Client: My target is a TusA family sulfurtransferase from Sulfolobales. What stands out at the site my nanobody covers?

Target: MPQTFTLDLRGKSCDEFMVEISKVLVAMKPGDVLSLTADSDRILCTHQLLKNAPRYLFKGDVVGDHAEITIRRIR

Starting nanobody: EVQLLESGGGEVQPGGSLRLSCAASGFNFRYYAMSWYRQAPGKQREWVSVIYLSGDTKYAESVKGRFTISRDNAKNTLYLQMSSLRAEDTAVYYCAKLLFDDFEYPPDYWGQGTLVTVKP

Predicted complex (target, then binder):
Amino acid sequence: MPQTFTLDLRGKSCDEFMVEISKVLVAMKPGDVLSLTADSDRILCTHQLLKNAPRYLFKGDVVGDHAEITIRRIR
Amino acid sequence: EVQLLESGGGEVQPGGSLRLSCAASGFNFRYYAMSWYRQAPGKQREWVSVIYLSGDTKYAESVKGRFTISRDNAKNTLYLQMSSLRAEDTAVYYCAKLLFDDFEYPPDYWGQGTLVTVKP
Repeated sequence: MPQTFTLDLRGKSCDEFMVEISKVLVAMKPGDVLSLTADSDRILCTHQLLKNAPRYLFKGDVVGDHAEITIRRIR
Repeated sequence: EVQLLESGGGEVQPGGSLRLSCAASGFNFRYYAMSWYRQAPGKQREWVSVIYLSGDTKYAESVKGRFTISRDNAKNTLYLQMSSLRAEDTAVYYCAKLLFDDFEYPPDYWGQGTLVTVKP
């Protein structure tokens, strides 16, 4: 069964954010999902981290004063 | 409610230019990748160009060097500057809001489309 990992990374810098999600990304198997709460500007950091990593698919939604970011390992 | 309203289509001679606009509302425009697609008569809708929230762009090979995608986040508007137009560019052009940060996946929302006709 695919696992869903959950993190709340509001208040983290872009560098801190990328370090924390990378720890989870390397542990994920195909089908696994990482669900995040973060400051809205972290959508840009996620794009920059993943734009050359096609095994991951992500979406970001702005909800009120923060973002909900979902990253799926597809391969 | 998400709305995408295209404009700027029309008839043009080969080699001509047009600028398409897409007014966006109902979402926080600056945080999403946006694309243009087109559908020629009798053909499937095809991807034309994408612009990411970072400002990075990509183009279909058939339009590289002739089309320029841009965005104005202050006006919630997406643009497509088309130049050196050819008959094969005749199509309905659609503005699209992407769901995933990957243009190879289906968009979240589509506009109504604007018709571009390049006269023979």

Consultant: A histidine, His47, on a target helix, which meets both CDR2 and CDR3 of the nanobody. Beside it runs a target strand, Leu57 to Val62, offering hydrophobic side chains and backbone hydrogen bonds. Numbering is sequential along each chain, without an antibody scheme. The structures are computed, and each effect reflects how a model rates the interface rather than a measurement.

Client: In CDR1, Arg30 only grazes the target's Asp41. What does serine in its place do?

Consultant: Predicted affinity falls sharply, and the model finds no reliable placement for the nanobody. So light a contact hardly explains that, though longer-range attraction to Asp41 may matter.

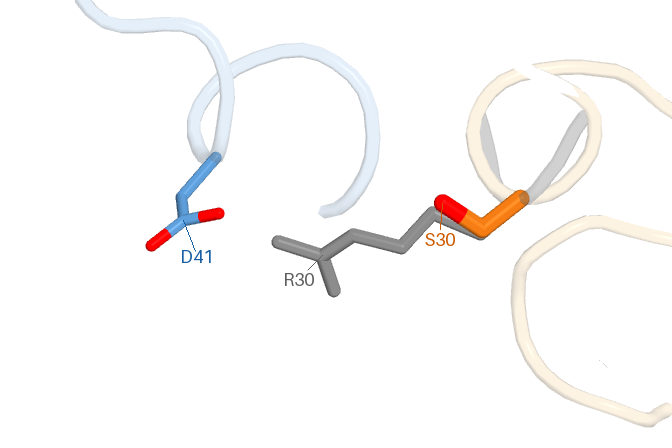
Serine (orange) in place of Arg30 (gray), overlaid on the earlier pose, with the target's Asp41 (blue). In every panel, a dashed line is a polar contact in that particular model; the text goes by what most predictions agree on, which may be fewer bonds.

Client: And tryptophan in place of Phe100, which rests on the target's Leu57 and Lys59 from CDR3?

Consultant: A large predicted gain makes this variant the current lead. Tryptophan keeps both contacts and adds the target's Phe58 and Arg72, probably because its larger ring covers more of the strand surface.

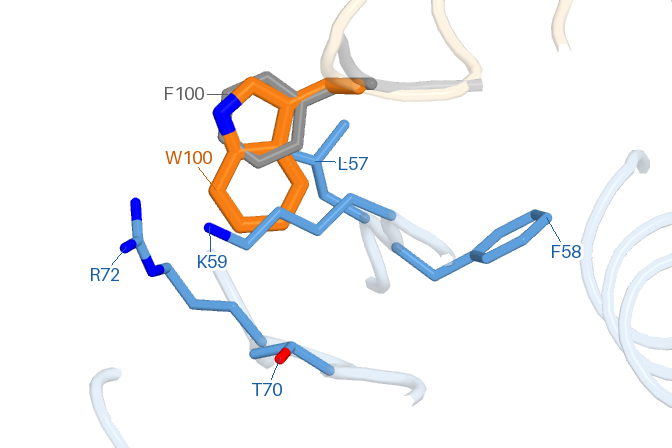
Tryptophan in place of Phe100, with target residues Leu57, Phe58, Lys59 and Arg72.

Client: Nearby, Asp102 also lies against the target's Leu57. What about leucine there?

Consultant: That is predicted to destabilize the complex greatly, leaving its arrangement uncertain. Pairing two leucines sounds sensible, but the aspartate may help shape the loop.

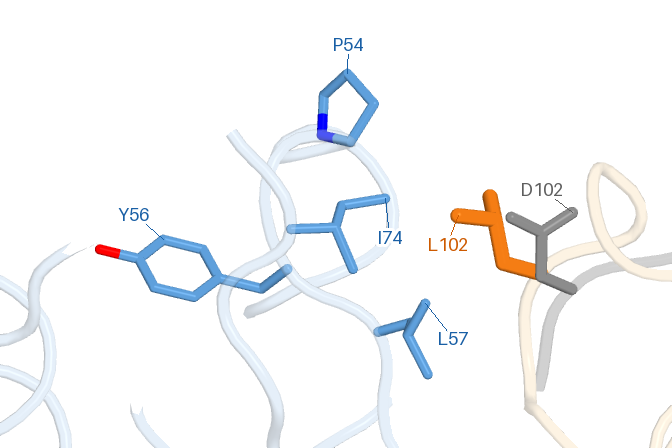
Leucine in place of Asp102, with the target's Pro54, Tyr56, Leu57 and Ile74.

Client: Take threonine in place of Tyr52 with tryptophan in place of Asp101. Tyr52, in CDR2, leans on the target's His47; Asp101, in CDR3, hydrogen-bonds to that histidine and touches the target's Phe58, pairing backbones with it.

Consultant: The predicted loss is large. Both new residues touch His47 and the backbone pairing survives, but position 101 loses its hydrogen bond to the histidine. Either mutation could be responsible.

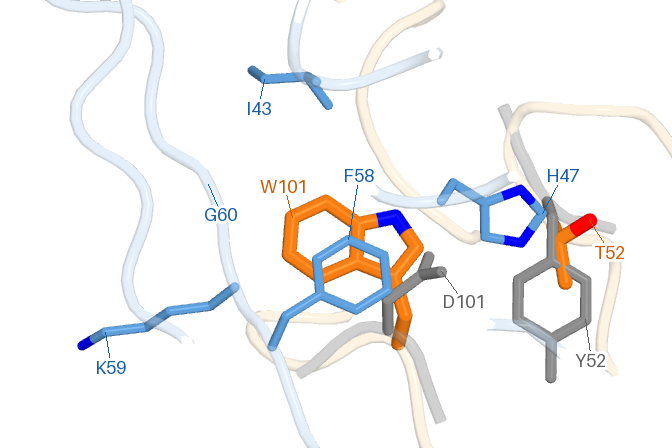
Threonine and tryptophan in place of Tyr52 and Asp101, with the target's His47 and Phe58.

Client: What of proline in place of Tyr31? That CDR1 tyrosine covers the target's Ser40, Ile43 and Val62 and hydrogen-bonds to its Asp41.

Consultant: Predicted affinity drops steeply, and no dependable complex emerges. Proline lacks the aromatic ring and hydroxyl, and it may also distort the loop.

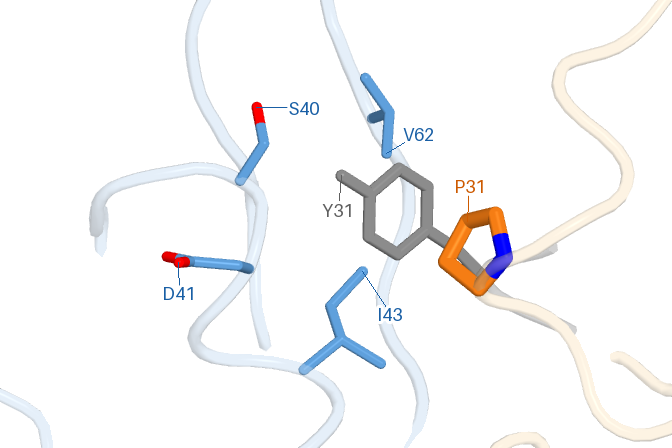
Proline in place of Tyr31, with the target's Ser40, Asp41, Ile43 and Val62.

Client: Suppose the only mutation is tyrosine in place of Asp101, the partner of the target's His47 and Phe58.

Consultant: It brings a large predicted loss. Tyrosine touches and hydrogen-bonds to both residues, so the contacts don't explain it. Aspartate's charge or small size may be what counts.

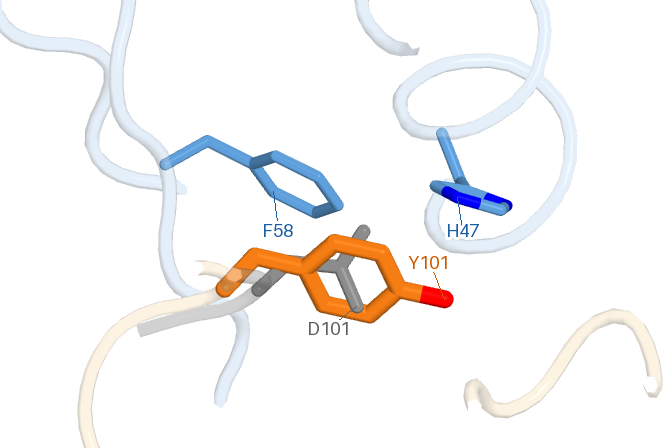
Tyrosine in place of Asp101, with the target's His47 and Phe58.

Client: Further along CDR3, Tyr105 sits on the target's Leu57. How does arginine fare there?

Consultant: Predicted affinity falls. Arginine still reaches Leu57 but comes close to the target's Arg72, suggesting repulsion between like charges. The nanobody's Asp102 also loses contact with Leu57.

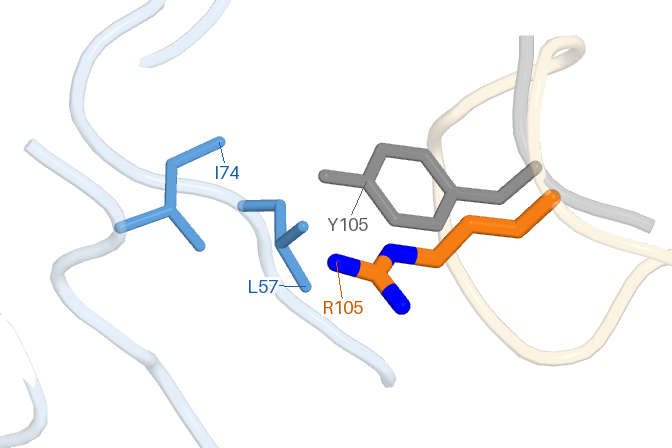
Arginine in place of Tyr105, with the target's Leu57 and Ile74.

Client: What about valine in place of Tyr31 plus threonine in place of Asp101? That alters the cover over the target's Ile43 and Val62 and the partner of its His47.

Consultant: Together they are predicted to destabilize the complex severely. The modelled placement is too uncertain to read contacts from, and the two effects can't be separated.

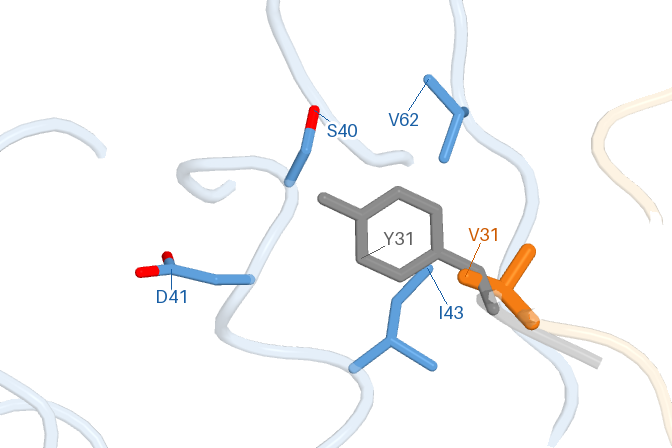
Valine in place of Tyr31, with the target's Ser40, Asp41, Ile43 and Val62.

Client: And asparagine in place of Asp101, facing the target's His47 and Phe58?

Consultant: Predicted affinity falls a long way. Asparagine bonds to the Phe58 backbone but no longer to His47, while the nanobody's Tyr32 picks up contact with the target's Asp61. Since the size is nearly unchanged, the missing charge is a likely cause.

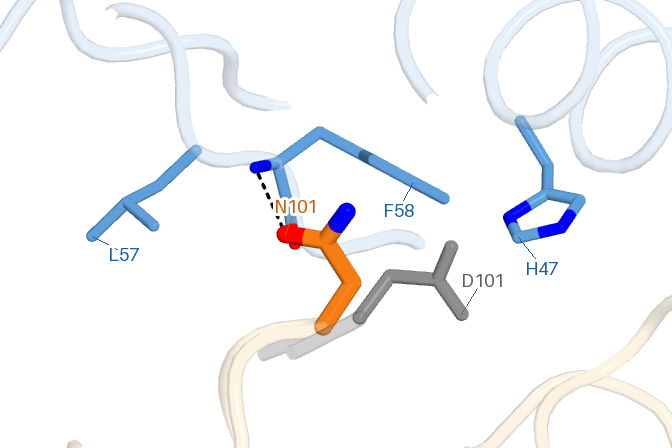
Asparagine in place of Asp101, with the target's His47, Leu57 and Phe58.

Client: How about methionine in place of Tyr105, over the target's Leu57?

Consultant: Predicted affinity is essentially unchanged, so the current lead stays. Methionine keeps that contact, and the nanobody's Tyr32 again touches the target's Asp61. An uncharged, hydrophobic side chain seems sufficient here.

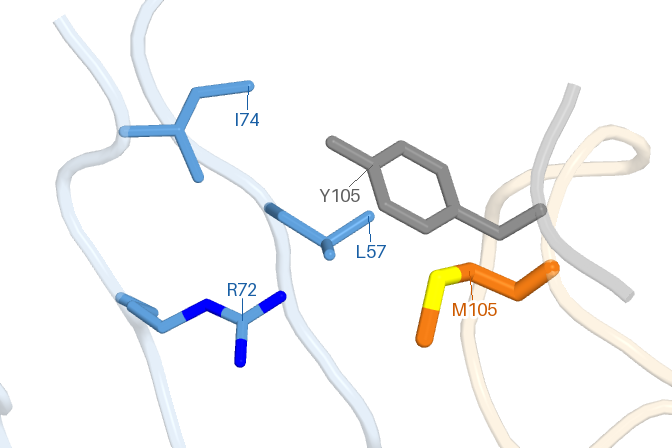
Methionine in place of Tyr105, with the target's Leu57, Arg72 and Ile74.

Client: Back in CDR1, Asn28 touches the target's Val62. What does alanine do there?

Consultant: It is predicted to stabilize the complex, and joins Trp100 in the current lead. The Val62 contact persists, though the nanobody's Tyr32 loses a hydrogen bond to the target's Asp61. A methyl group may suit valine better than a polar amide does.

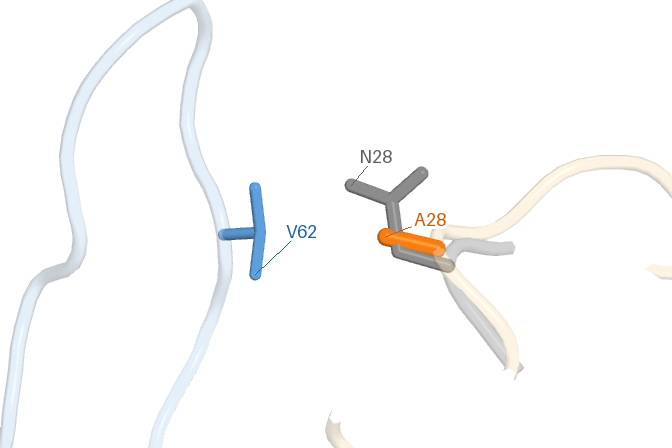
Alanine in place of Asn28, with the target's Val62.

Client: Consider lysine in place of Tyr32 with tyrosine in place of Phe103. Tyr32, in CDR1, hydrogen-bonds to the target's Val62 backbone; Phe103, in CDR3, has no lasting target contact.

Consultant: Predicted affinity rises, and both mutations enter the current lead. Lysine bonds to the target's Gly60 backbone and forms a salt bridge with its Asp61. The nanobody's Tyr31 trades its hydrogen bond to the target's Asp41 for packing, and Tyr103 still has no steady partner. The salt bridge plausibly explains the gain, but no variant isolates it.

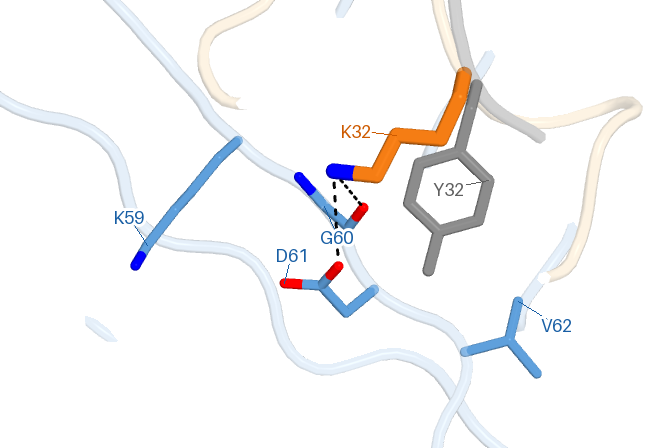
Lysine in place of Tyr32, with the target's Lys59, Gly60, Asp61 and Val62.

Client: In this lead, Asp101 still bonds to the target's His47 and Phe58. What does asparagine do now?

Consultant: There is a predicted loss. Both bonds persist, and the nanobody's Tyr31 and Trp100 pick up the target's Leu44 and Arg72, respectively. However, its Asp56 loses a salt bridge to the target's Lys51. Hydrogen bonding apparently doesn't substitute for the charge at 101.

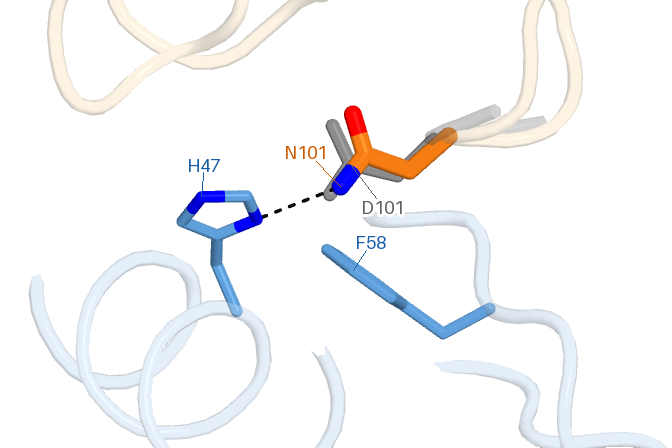
Asparagine in place of Asp101, with the target's His47 and Phe58.

Client: What if two partners of the target's His47 shrink, with alanine in place of Tyr52 and serine in place of Asp101?

Consultant: Predicted affinity plunges. Alanine scarcely reaches His47, and serine bonds only to the target's Phe58. Contacts elsewhere with the target's Ile43, Lys51 and Leu57 are lost while ones with Leu44 and Arg72 appear, suggesting that the pair shifts the wider interface.

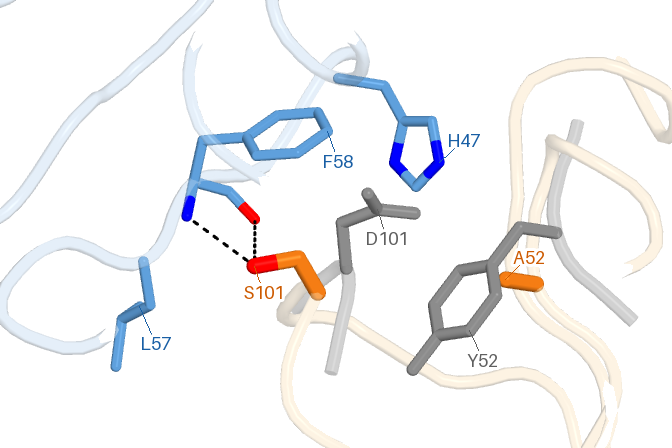
Alanine and serine in place of Tyr52 and Asp101, with the target's His47, Leu57 and Phe58.

Client: And glycine in place of Asp56 with lysine in place of Trp100? The aspartate bridges from CDR2 to the target's Lys51, and the tryptophan spans the target's Leu57, Phe58 and Lys59.

Consultant: A heavy predicted loss follows, with no trustworthy binding geometry. Glycine can't form the salt bridge, and lysine could be repelled by Lys59; either may contribute.

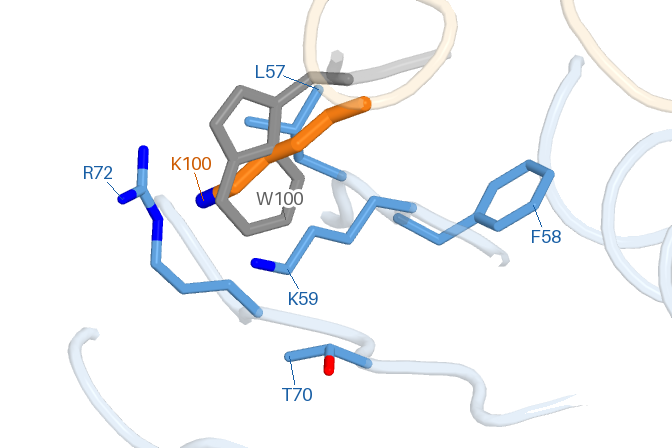
Lysine in place of Trp100, overlaid on the earlier pose, with the target's Leu57, Phe58, Lys59 and Arg72.

Client: How does this lead take tyrosine in place of Asp101, at the target's His47 and Phe58?

Consultant: The mutation is predicted to destabilize the complex strongly. Tyrosine keeps the backbone pairing but lies against the target's Ile43, Phe58 and Lys59. His47 loses its bonds to both position 101 and the nanobody's Ser54, which the extra packing apparently can't offset.

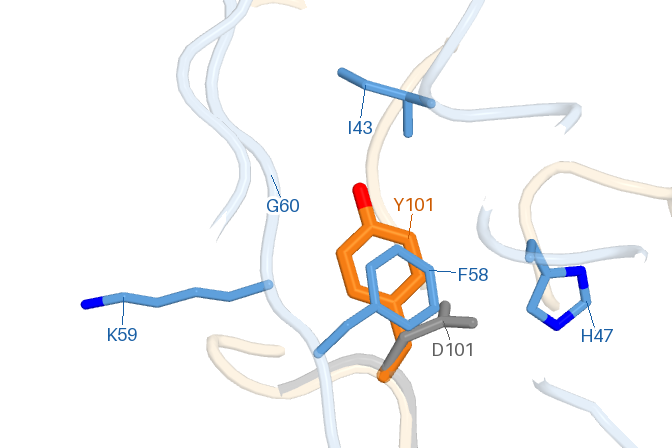
Tyrosine in place of Asp101, with the target's Ile43, His47, Phe58 and Lys59.

Client: What about asparagine in place of Trp100, across the target's Leu57, Phe58 and Lys59?

Consultant: Predicted affinity falls sharply. Asparagine only skims all three, and is probably too small and polar to cover them.

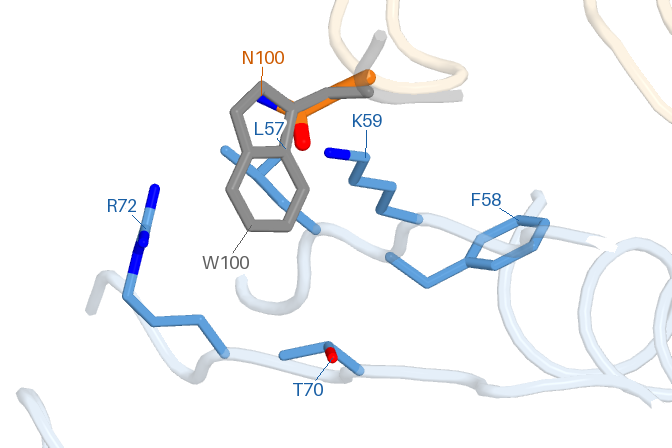
Asparagine in place of Trp100, with the target's Leu57, Phe58, Lys59 and Arg72.

Client: And arginine in place of Tyr31 with histidine in place of Tyr52? The first tyrosine touches the target's Ser40, Asp41, Ile43 and Val62, the second its His47.

Consultant: That variant shows a predicted loss. Arginine forms a salt bridge with Asp41 and keeps the other three contacts, and histidine still meets His47, so the contacts offer no clear explanation.

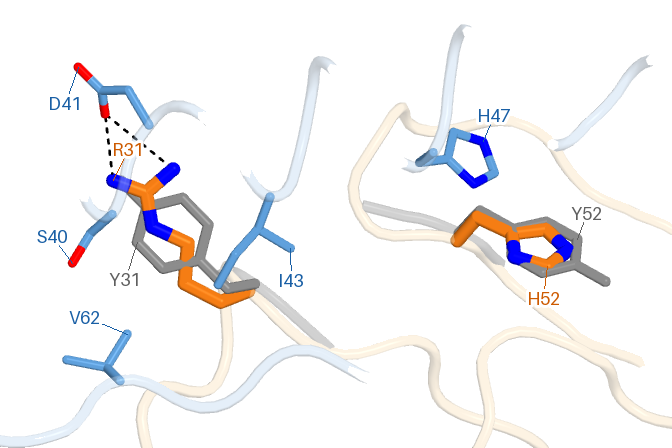
Arginine and histidine in place of Tyr31 and Tyr52, with the target's Ser40, Asp41, Ile43, His47 and Val62.

Client: Which design ranks highest overall?

Consultant: The one carrying Ala28, Lys32, Trp100 and Tyr103. Its predicted affinity is far above the start's, and its interface is modelled with confidence.

Its sequence: EVQLLESGGGEVQPGGSLRLSCAASGFAFRYKAMSWYRQAPGKQREWVSVIYLSGDTKYAESVKGRFTISRDNAKNTLYLQMSSLRAEDTAVYYCAKLLWDDYEYPPDYWGQGTLVTVKP

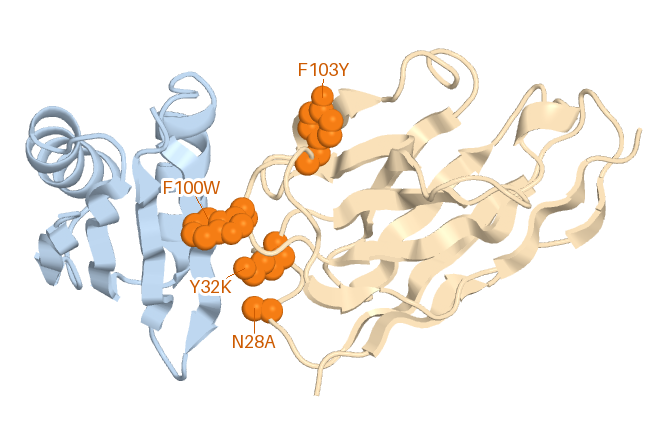
The whole final complex, with the target pale blue, the nanobody pale orange and side chains that differ from the start as orange spheres.

Client: So what does this target want from a binder?

Consultant: In CDR3, the predictions favor a broad aromatic at 100, tryptophan above phenylalanine, over the target's Leu57 to Lys59. Next to it they favor aspartate at 101, bonding to the target's His47 and pairing backbones with its Phe58; even asparagine falls short. Position 105 accepts tyrosine or methionine.

In CDR1, they favor alanine at 28, tyrosine at 31 and lysine at 32 facing the target's Asp61, though that lysine is only assessed alongside Tyr103. In CDR2, the best design keeps Tyr52, Leu53 and Ser54 around the target's His47 and Asp56 opposite its Lys51, but no variant isolates their contributions.

The predictions argue against a small polar residue at 100, a neutral or bulky one at 101, and positive charge at 105 near the target's Arg72. They also favor keeping Arg30 and Asp102, whose replacements bring large predicted losses despite their modest contacts.